# Designing a minibinder against sulfide:quinone oxidoreductase

Target, sulfide:quinone oxidoreductase from Nitrosomonas (possibly a single domain): MSIVTTKLDEKLFITGQISVDDLAEIATAGYQSIICNRPDHEEGETQPTSLELEKAARILGINFIYLPIEVGPVSTRKIESFNKLLTELPGPILAFCNTGNRARALYELN

Starting binder, 71 residues: GGSSAAFRRLRRALKRLLAKAKSPATRRRLQRILKNYPRYERIFKKSKISKYYDYENGTYRYRKKKKKKKQ

The two are predicted to dock like this:
């Protein structure tokens, strides 16, 4: 596995920015859902769009949910939404942003 | 570059992983994905609509690229 993941819970894993190429390994590892916490266009040409990643995930049968979290203070509504997604989505769940730190913070503010 | 190249690379990566897979469950999943890959690629490659989670309503919504207004 070339992507580095961190387990935060029975159901939840986090990582940094993924690419379409990473989705083959993500599917093989058995992830059923992906939460994209990185807003589109945060980093120019090198950042895949959430739409491109979603198209690839759908081909692989993986649920893909865009829940962008900007750098800085996180609203209560976004924390609540993240928790609801963790409940509703089939696991294992992989959440990502640029480094994984925003996804970690969402979980820890729970 | 672009979506087509990335999707072709993804398909090749899936074939390589299938060749190495030992678990029956993993093999079945990869085989199913690869069997349907050309059909799903064609369908999803053309889509400009994506799904996001609407926190205020607790539901999935769809977004679409803005069209330029007709002058």
């Amino acid at each position: 596995m070339s992507i580095v993941t961190t387990k935060l819970d029975e159901k939840l894993f986090i990582t940094g920015q993924i690419s379409v190429d990473d989705l083959a390994e993500i599917a093989t590892a058995g992830y059923q859902s992906i939460i994209c916490n990185r807003p589109d266009h945060e980093e120019g040409e090198t950042q895949p769009t959430s739409l491109e990643l979603e198209k690839a995930a759908r081909i692989l049968g993986i649920n893909f949910i865009y829940l962008p979290i900007e750098v800085g203070p996180v609203s209560t509504r976004k924390i609540e939404s993240f928790n609801k997604l963790l409940t509703e989505l089939p696991g294992p769940i992989l959440a990502f942003c640029n480094t994984g730190n925003r996804a970690r913070a969402l979980y820890e503010l729970n | 570059g672009g979506s087509s190249a990335a999707f072709r690379r993804l398909r090749r990566a899936l074939k390589r992983l299938l060749a190495k897979a030992k678990s029956p469950a993993t093999r079945r999943r990869l085989q199913r994905i690869l069997k349907n890959y050309p059909r799903y690629e064609r369908i999803f490659k053309k889509s400009k609509i994506s799904k996001y989670y609407d926190y205020e309503n607790g539901t999935y919504r769809y977004r679409k690229k803005k069209k330029k207004k007709k002058q």

The site spans target helices that include Val20 to Thr28, Ser50 to Leu60 and Arg77 to Glu88, a strand at Phe64 to Tyr66, and nearby loops. All structures and outcomes here are computed, and none has been confirmed by experiment.

Each design edits the best design so far and is compared with it. Edited residues always belong to the binder. The starting binder has no reliably predicted position on the target.

## 1. Leu10 and Arg29

Problem: What follows from changing Leu10 to Arg in the first helix and Arg29 to Met in the second?

Solution: The design ranks worse. One helix gains a positive charge and the other loses one, but neither binder docks reliably, so contacts cannot explain the result.

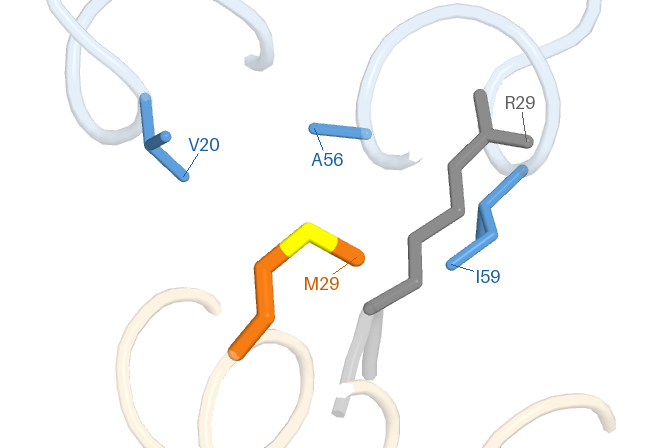
Arg29 to Met near target Val20, Ala56 and Ile59, with the old binder overlaid on the new pose (old side chain gray, new orange, target blue). These views use one predicted model apiece and draw its polar contacts as dashes; only those that persist from model to model count as bonds in the text.

## 2. Leu10 and Tyr55

Problem: How does Leu10 to Phe fare alongside the loop edit Tyr55 to Phe?

Solution: Predicted binding is worse. Position 10 stays hydrophobic but grows, position 55 loses its hydroxyl, and the placement remains uncertain.

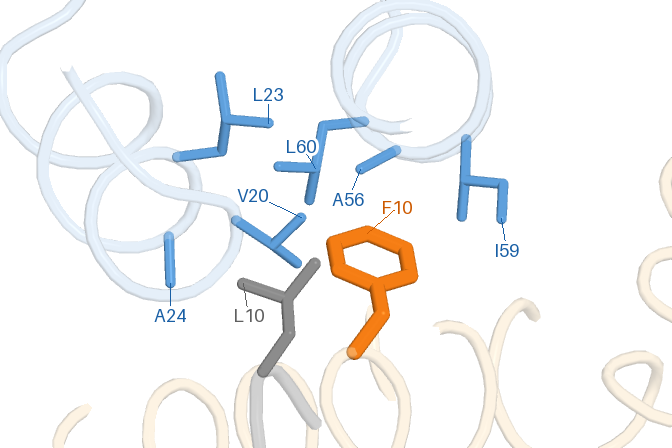
Leu10 to Phe, with target Val20, Leu23, Ala24 and Leu60.

## 3. Ser47 and Arg63

Problem: What happens with Ser47 to Tyr in a loop and Arg63 to Leu in the second strand?

Solution: This pair ranks worse. It adds an aromatic ring and removes a charge without producing a dependable pose.

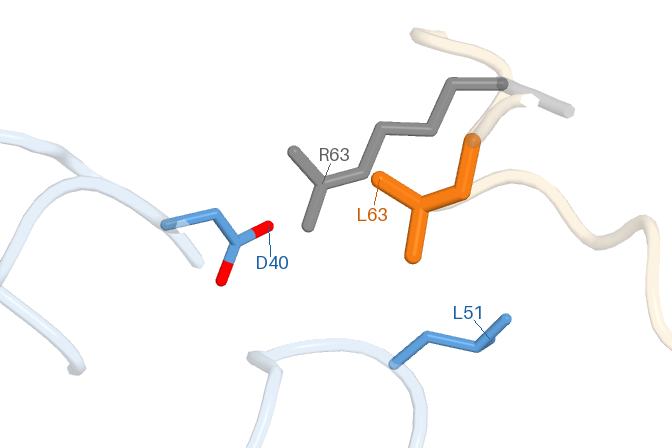
Arg63 to Leu near target Asp40 and Leu51, with the old binder overlaid on the new pose.

## 4. Ser50 and Tyr55

Problem: What is the effect of Ser50 to Asp in the first strand, plus Tyr55 to Leu?

Solution: The design is predicted to bind worse. Aspartate generally suits strands poorly and leucine lacks tyrosine's ring, but no trustworthy contacts show whether either matters.

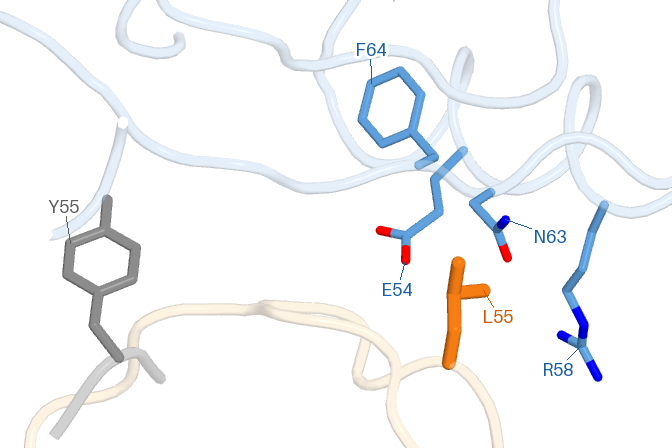
Tyr55 to Leu near target Glu54, Arg58 and Phe64, with the old binder overlaid on the new pose.

## 5. Phe7 and Leu14

Problem: How does the first helix respond to Phe7 to Pro and Leu14 to His?

Solution: The ranking is worse, and docking stays unresolved. Two hydrophobic side chains are lost, and proline may also disturb the helix.

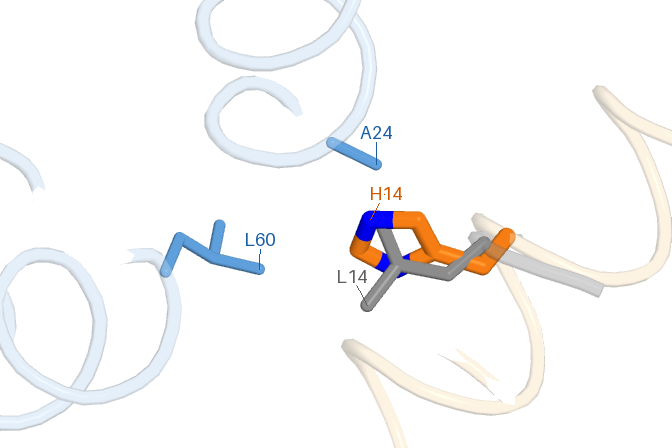
Leu14 to His, with target Ala24 and Leu60.

## 6. Ala13 and Glu56

Problem: What comes of Ala13 to Phe in the first helix and Glu56 to Gln in a loop?

Solution: Together they rank worse. Adding helix bulk while neutralizing a loop charge yields no settled interface to interpret.

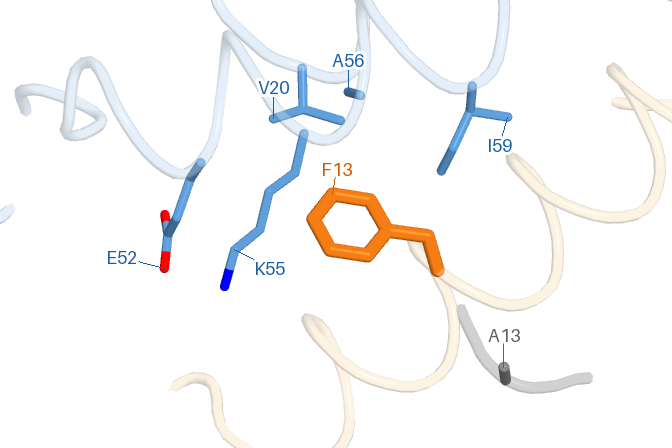
Ala13 to Phe near target Val20, Lys55 and Ile59, with the old binder overlaid on the new pose.

## 7. Leu10 and Leu14

Problem: Where do Leu10 to Asn and Leu14 to Tyr leave the design?

Solution: It is predicted to bind worse, again without a clear pose. These leucines sit one turn apart, so the edits plausibly disrupt a shared hydrophobic face.

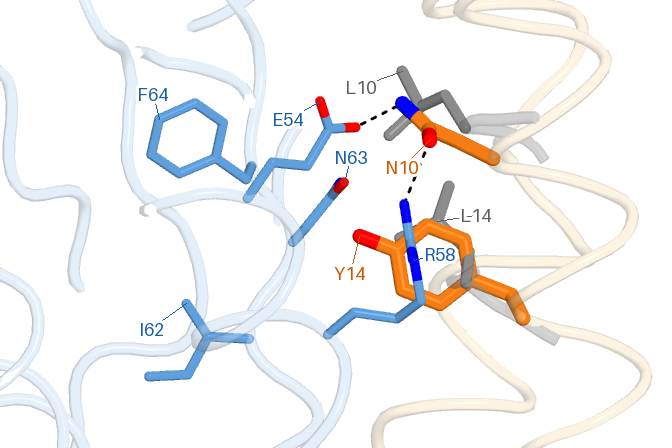
Leu10 to Asn and Leu14 to Tyr near target Glu54, Arg58 and Phe64, with the old binder overlaid on the new pose.

## 8. Ile33 and Lys48

Problem: How do Ile33 to Glu in the second helix and Lys48 to Arg in a loop perform?

Solution: They rank worse. Charging a hydrophobic position is the more drastic edit, but the pairing and the uncertain placement leave the cause open.

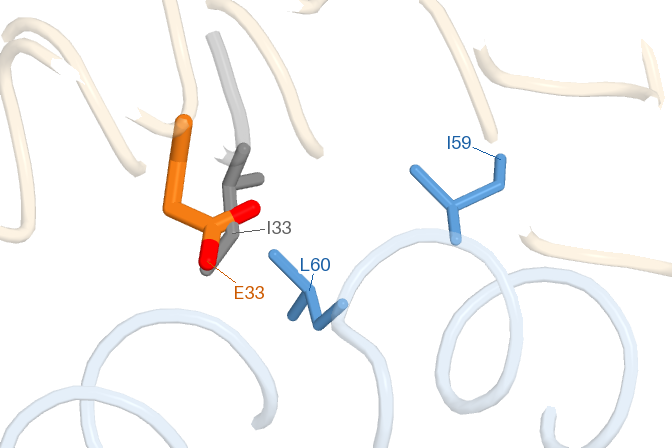
Ile33 to Glu, with target Ile59 and Leu60.

## 9. Ala6 and Leu14

Problem: What do Ala6 to His and Leu14 to Gln do in the first helix?

Solution: Predicted binding worsens, with no firm pose. All three replacements tried for Leu14 add polar groups and rank worse, although each comes with another edit.

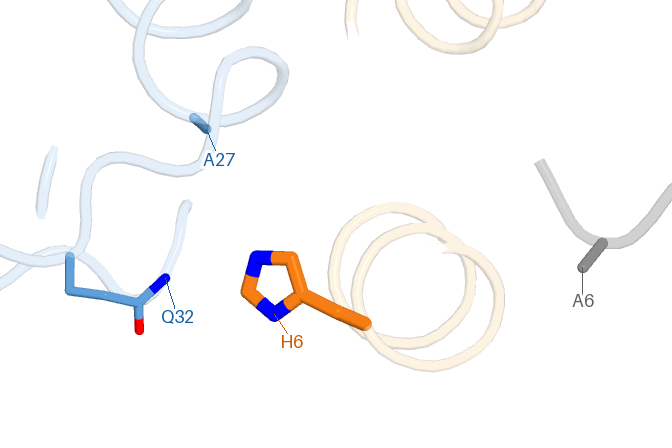
Ala6 to His near target Ala27 and Gln32, with the old binder overlaid on the new pose.

## 10. Phe7 and Tyr60

Problem: What results from Phe7 to Trp, with Tyr60 to Lys in the second strand?

Solution: The combination ranks worse. One ring grows and another gives way to a flexible, charged chain, while docking remains ambiguous.

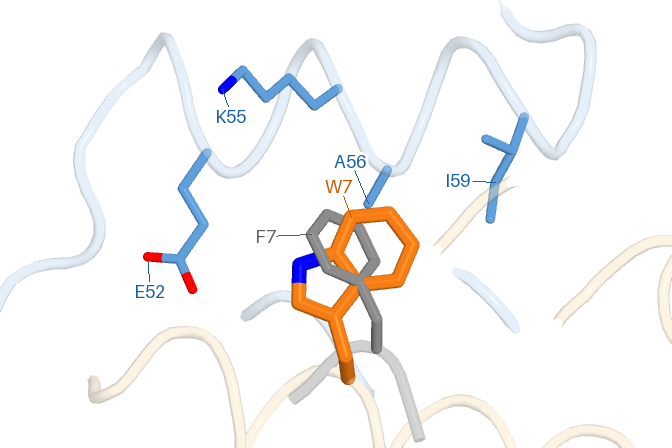
Phe7 to Trp, with target Glu52, Lys55, Ala56 and Ile59.

## 11. Arg29 and Leu30

Problem: How does the second helix take Arg29 to Tyr and Leu30 to Tyr?

Solution: The design is predicted to bind worse. Adjacent rings could crowd their surroundings, though the pose is too uncertain to tell.

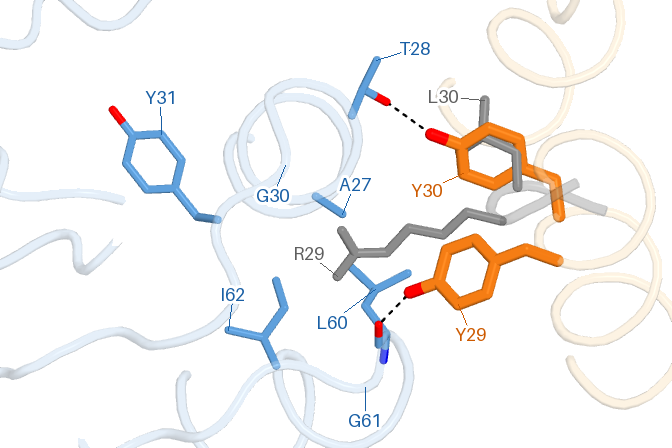
Arg29 to Tyr and Leu30 to Tyr, with target Ala27, Thr28, Tyr31 and Leu60.

## 12. Arg29 and Leu30 exchanged

Problem: What about Arg29 to Leu with Leu30 to Arg?

Solution: The swap ranks worse and gives no reliable pose. Composition is unchanged, which suggests that it matters where the charged and hydrophobic side chains point.

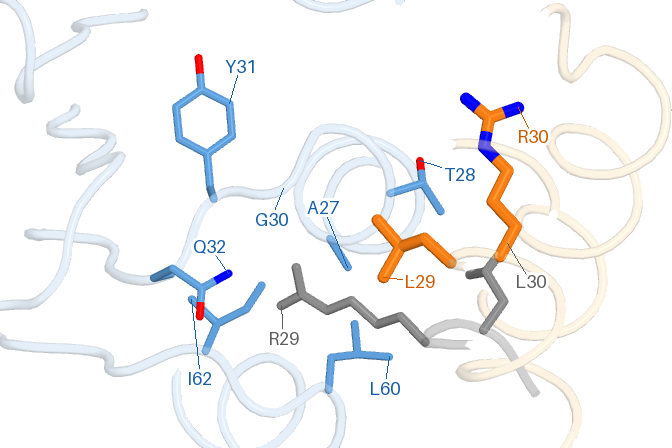
Arg29 to Leu and Leu30 to Arg, with target Ala27, Thr28, Tyr31 and Leu60.

## 13. Arg9 and Leu10

Problem: How do Arg9 to Lys and Leu10 to Pro compare with the best design so far?

Solution: They rank worse, with placement still unclear. Lysine keeps the charge, while proline may kink the first helix. Four chemically different replacements for Leu10 now appear in worse designs, hinting that leucine's own shape matters.

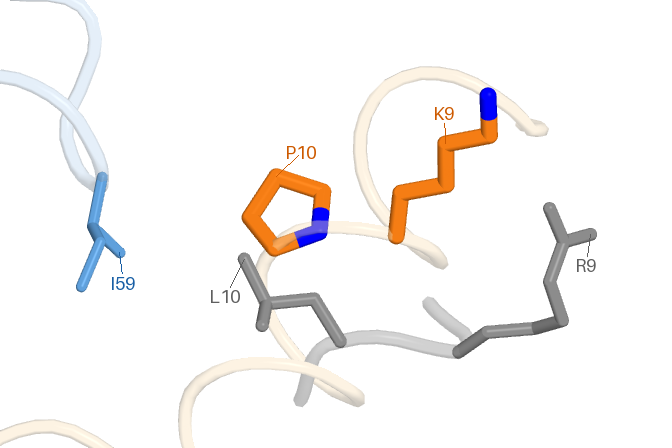
Arg9 to Lys and Leu10 to Pro near target Ile59, with the old binder overlaid on the new pose.

## 14. Lys45 and Glu56

Problem: What follows from Lys45 to Ala in the second helix and Glu56 to Arg in a loop?

Solution: The design ranks far better and becomes the best design so far, carrying both edits forward. A definite pose appears, in which the backbone of Ala45 hydrogen-bonds to target Lys55 and Arg56 just grazes target Arg77.

Removing Lys45 may relieve repulsion from target Lys55 and let the helix approach. The faint contact of Arg56 explains little, and neither edit can be credited alone.

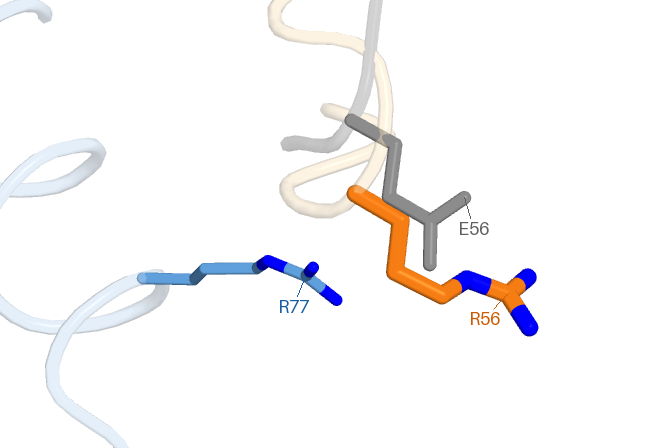
Glu56 to Arg, with target Arg77.

## 15. Phe7 and Phe44

Problem: What happens with Phe7 to His in the first helix and Phe44 to Ser in the second?

Solution: Predicted binding is far worse. Before the edits, Phe7 rests against target Val20, Lys55, Ala56 and Ile59, and Phe44 against target Arg58 and Ile59. Afterward, the binder no longer docks reliably.

The two rings probably shield the hydrophobic patch around target Ile59, which smaller, more polar side chains would do poorly. Since the designs with proline or tryptophan at position 7 also rank worse, phenylalanine's particular fit may count.

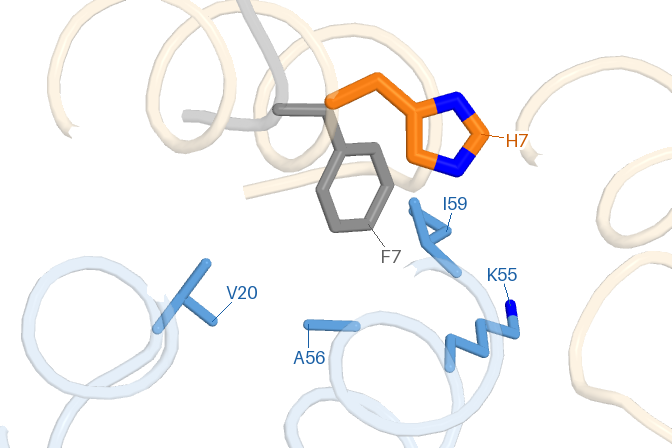
Phe7 to His, with target Val20, Lys55, Ala56 and Ile59.

## 16. Leu17 and Lys65

Problem: How does Leu17 to Phe in the first helix fare with the loop edit Lys65 to Ala?

Solution: This design ranks better, and both edits are kept. Leu17 lies against target Ala24 and Glu25, and Phe17 extends that contact to target Thr28. Ala65 retains the contact with target Leu51 but gives up lysine's salt bridge to target Asp40.

Elsewhere, binder Ser50 gains a hydrogen bond to target Glu54, and binder Lys51 pairs backbone to backbone with target Tyr66. Wider helix coverage and better strand pairing may outweigh the lost salt bridge, though the edits' shares are unknown.

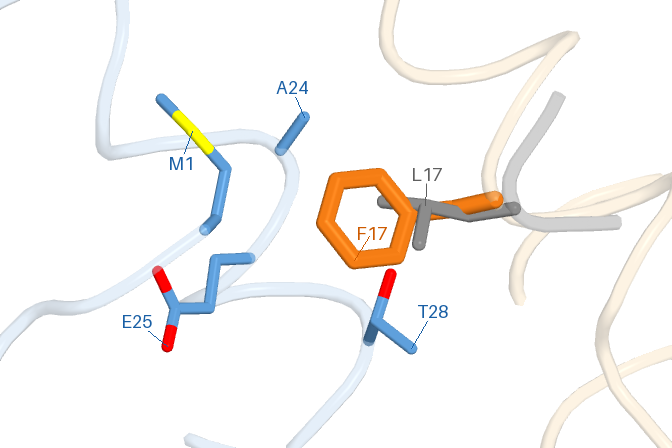
Leu17 to Phe, with target Met1, Ala24, Glu25 and Thr28.

## 17. Leu30 and Tyr55

Problem: What is the effect of Leu30 to Phe in the second helix, together with Tyr55 to Phe?

Solution: The design is predicted to bind far worse. Position 30 moves from target Thr28 to target Ala24 and Ala27, while position 55 stays against target Arg77 and Lys78.

The first helix also shifts its contacts. Binder Phe7 loses target Val20 and Ala56, binder Leu10 trades target Leu23 for Ala56 and Ile59, and binder Ala6 meets target Glu52. Extra bulk at position 30 may unseat the helices, consistent with the worse designs carrying tyrosine or arginine there. The missing hydroxyl at position 55 could also contribute.

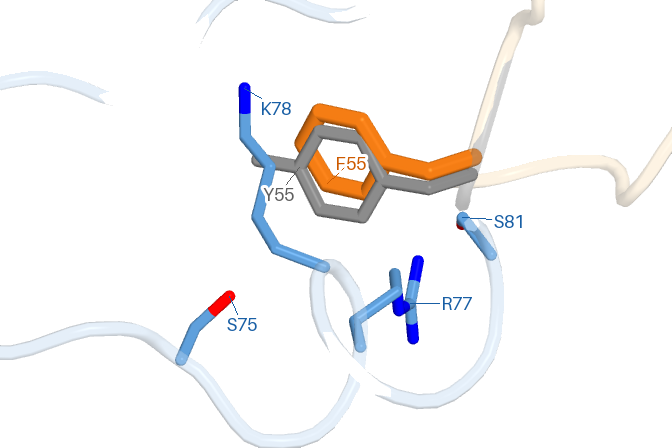
Tyr55 to Phe, with target Ser75, Arg77, Lys78 and Ser81.

## 18. Ile49 and Lys67

Problem: What comes of Ile49 to Arg in the first strand and Lys67 to Ser in a loop?

Solution: The design ranks about the same, and neither edit is kept. Ile49 only brushes target Leu51, Glu54 and Arg58. Arg49 lies against target Ser50, Leu51, Glu54 and Tyr66, hydrogen-bonding to that serine and forming a salt bridge with the glutamate. Ser67 loses lysine's faint contact with target His41.

Meanwhile, binder Tyr53 loses its hydrogen bond to target Lys84, and binder Arg63 its salt bridge to target Asp40. The gains and losses may simply cancel.

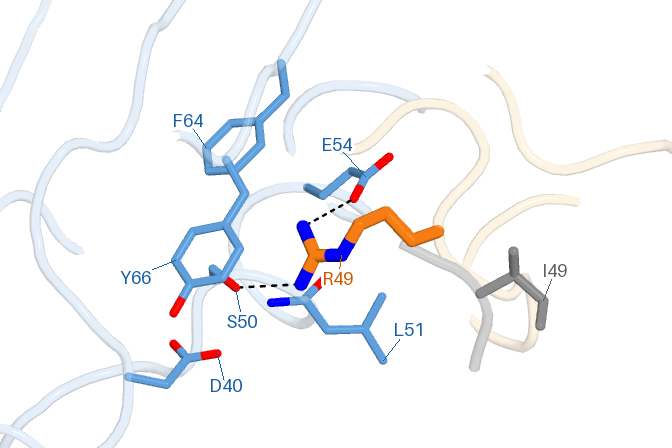
Ile49 to Arg, with target Ser50, Leu51, Glu54 and Tyr66.

## The best design overall

Design 16 is the best, carrying Leu17 to Phe, Lys45 to Ala, Glu56 to Arg and Lys65 to Ala. It ranks far better than the start and has a confidently predicted interface.

Final sequence: GGSSAAFRRLRRALKRFLAKAKSPATRRRLQRILKNYPRYERIFAKSKISKYYDYRNGTYRYRKAKKKKKQ

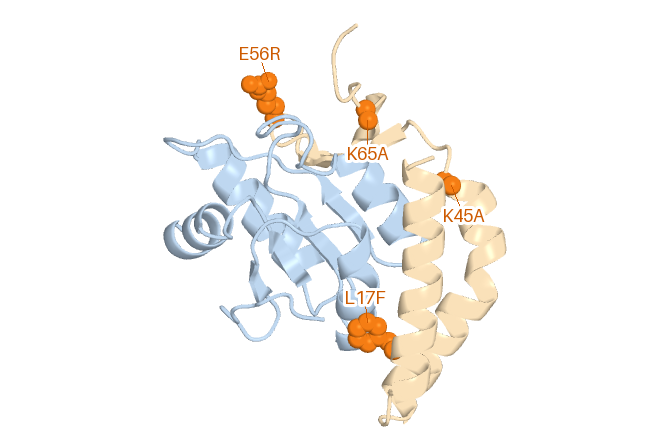
The final complex, with the target pale blue, the binder pale orange and side chains that differ from the start as orange spheres.

## What this target wants from a binder

The predictions favor a closely fitted hydrophobic face on the binder's helices. Binder Phe7, Leu10, Ile33, Tyr37, Tyr40 and Phe44 cover the patch around target Ile59 and Leu60, while binder Leu14, Phe17 and Leu30 cover target Ala24 to Thr28. At the rim, binder Arg9 pairs with target Asp21, and binder Arg29 hydrogen-bonds to the backbone of target Ala27, Gly30 and Tyr31.

They also favor a strand that pairs with target Tyr66 through the backbones of binder Lys51 and Tyr53. Aromatic side chains extend this surface, with binder Tyr53 and Tyr60 against target Leu85, and binder Tyr55 against target Arg77 and Lys78. Binder Ser50 and Arg63 supply polar partners for target Glu54 and Asp40.

Because every edit is made in a pair, single positions remain uncertain. The predictions favor small Ala45 together with Arg56, and Phe17 together with Ala65. They argue against polar residues on the hydrophobic face, proline in the first helix, extra bulk at binder positions 7, 10 and 30, and replacing binder Tyr55. A new salt bridge need not improve predicted binding when existing contacts are lost with it.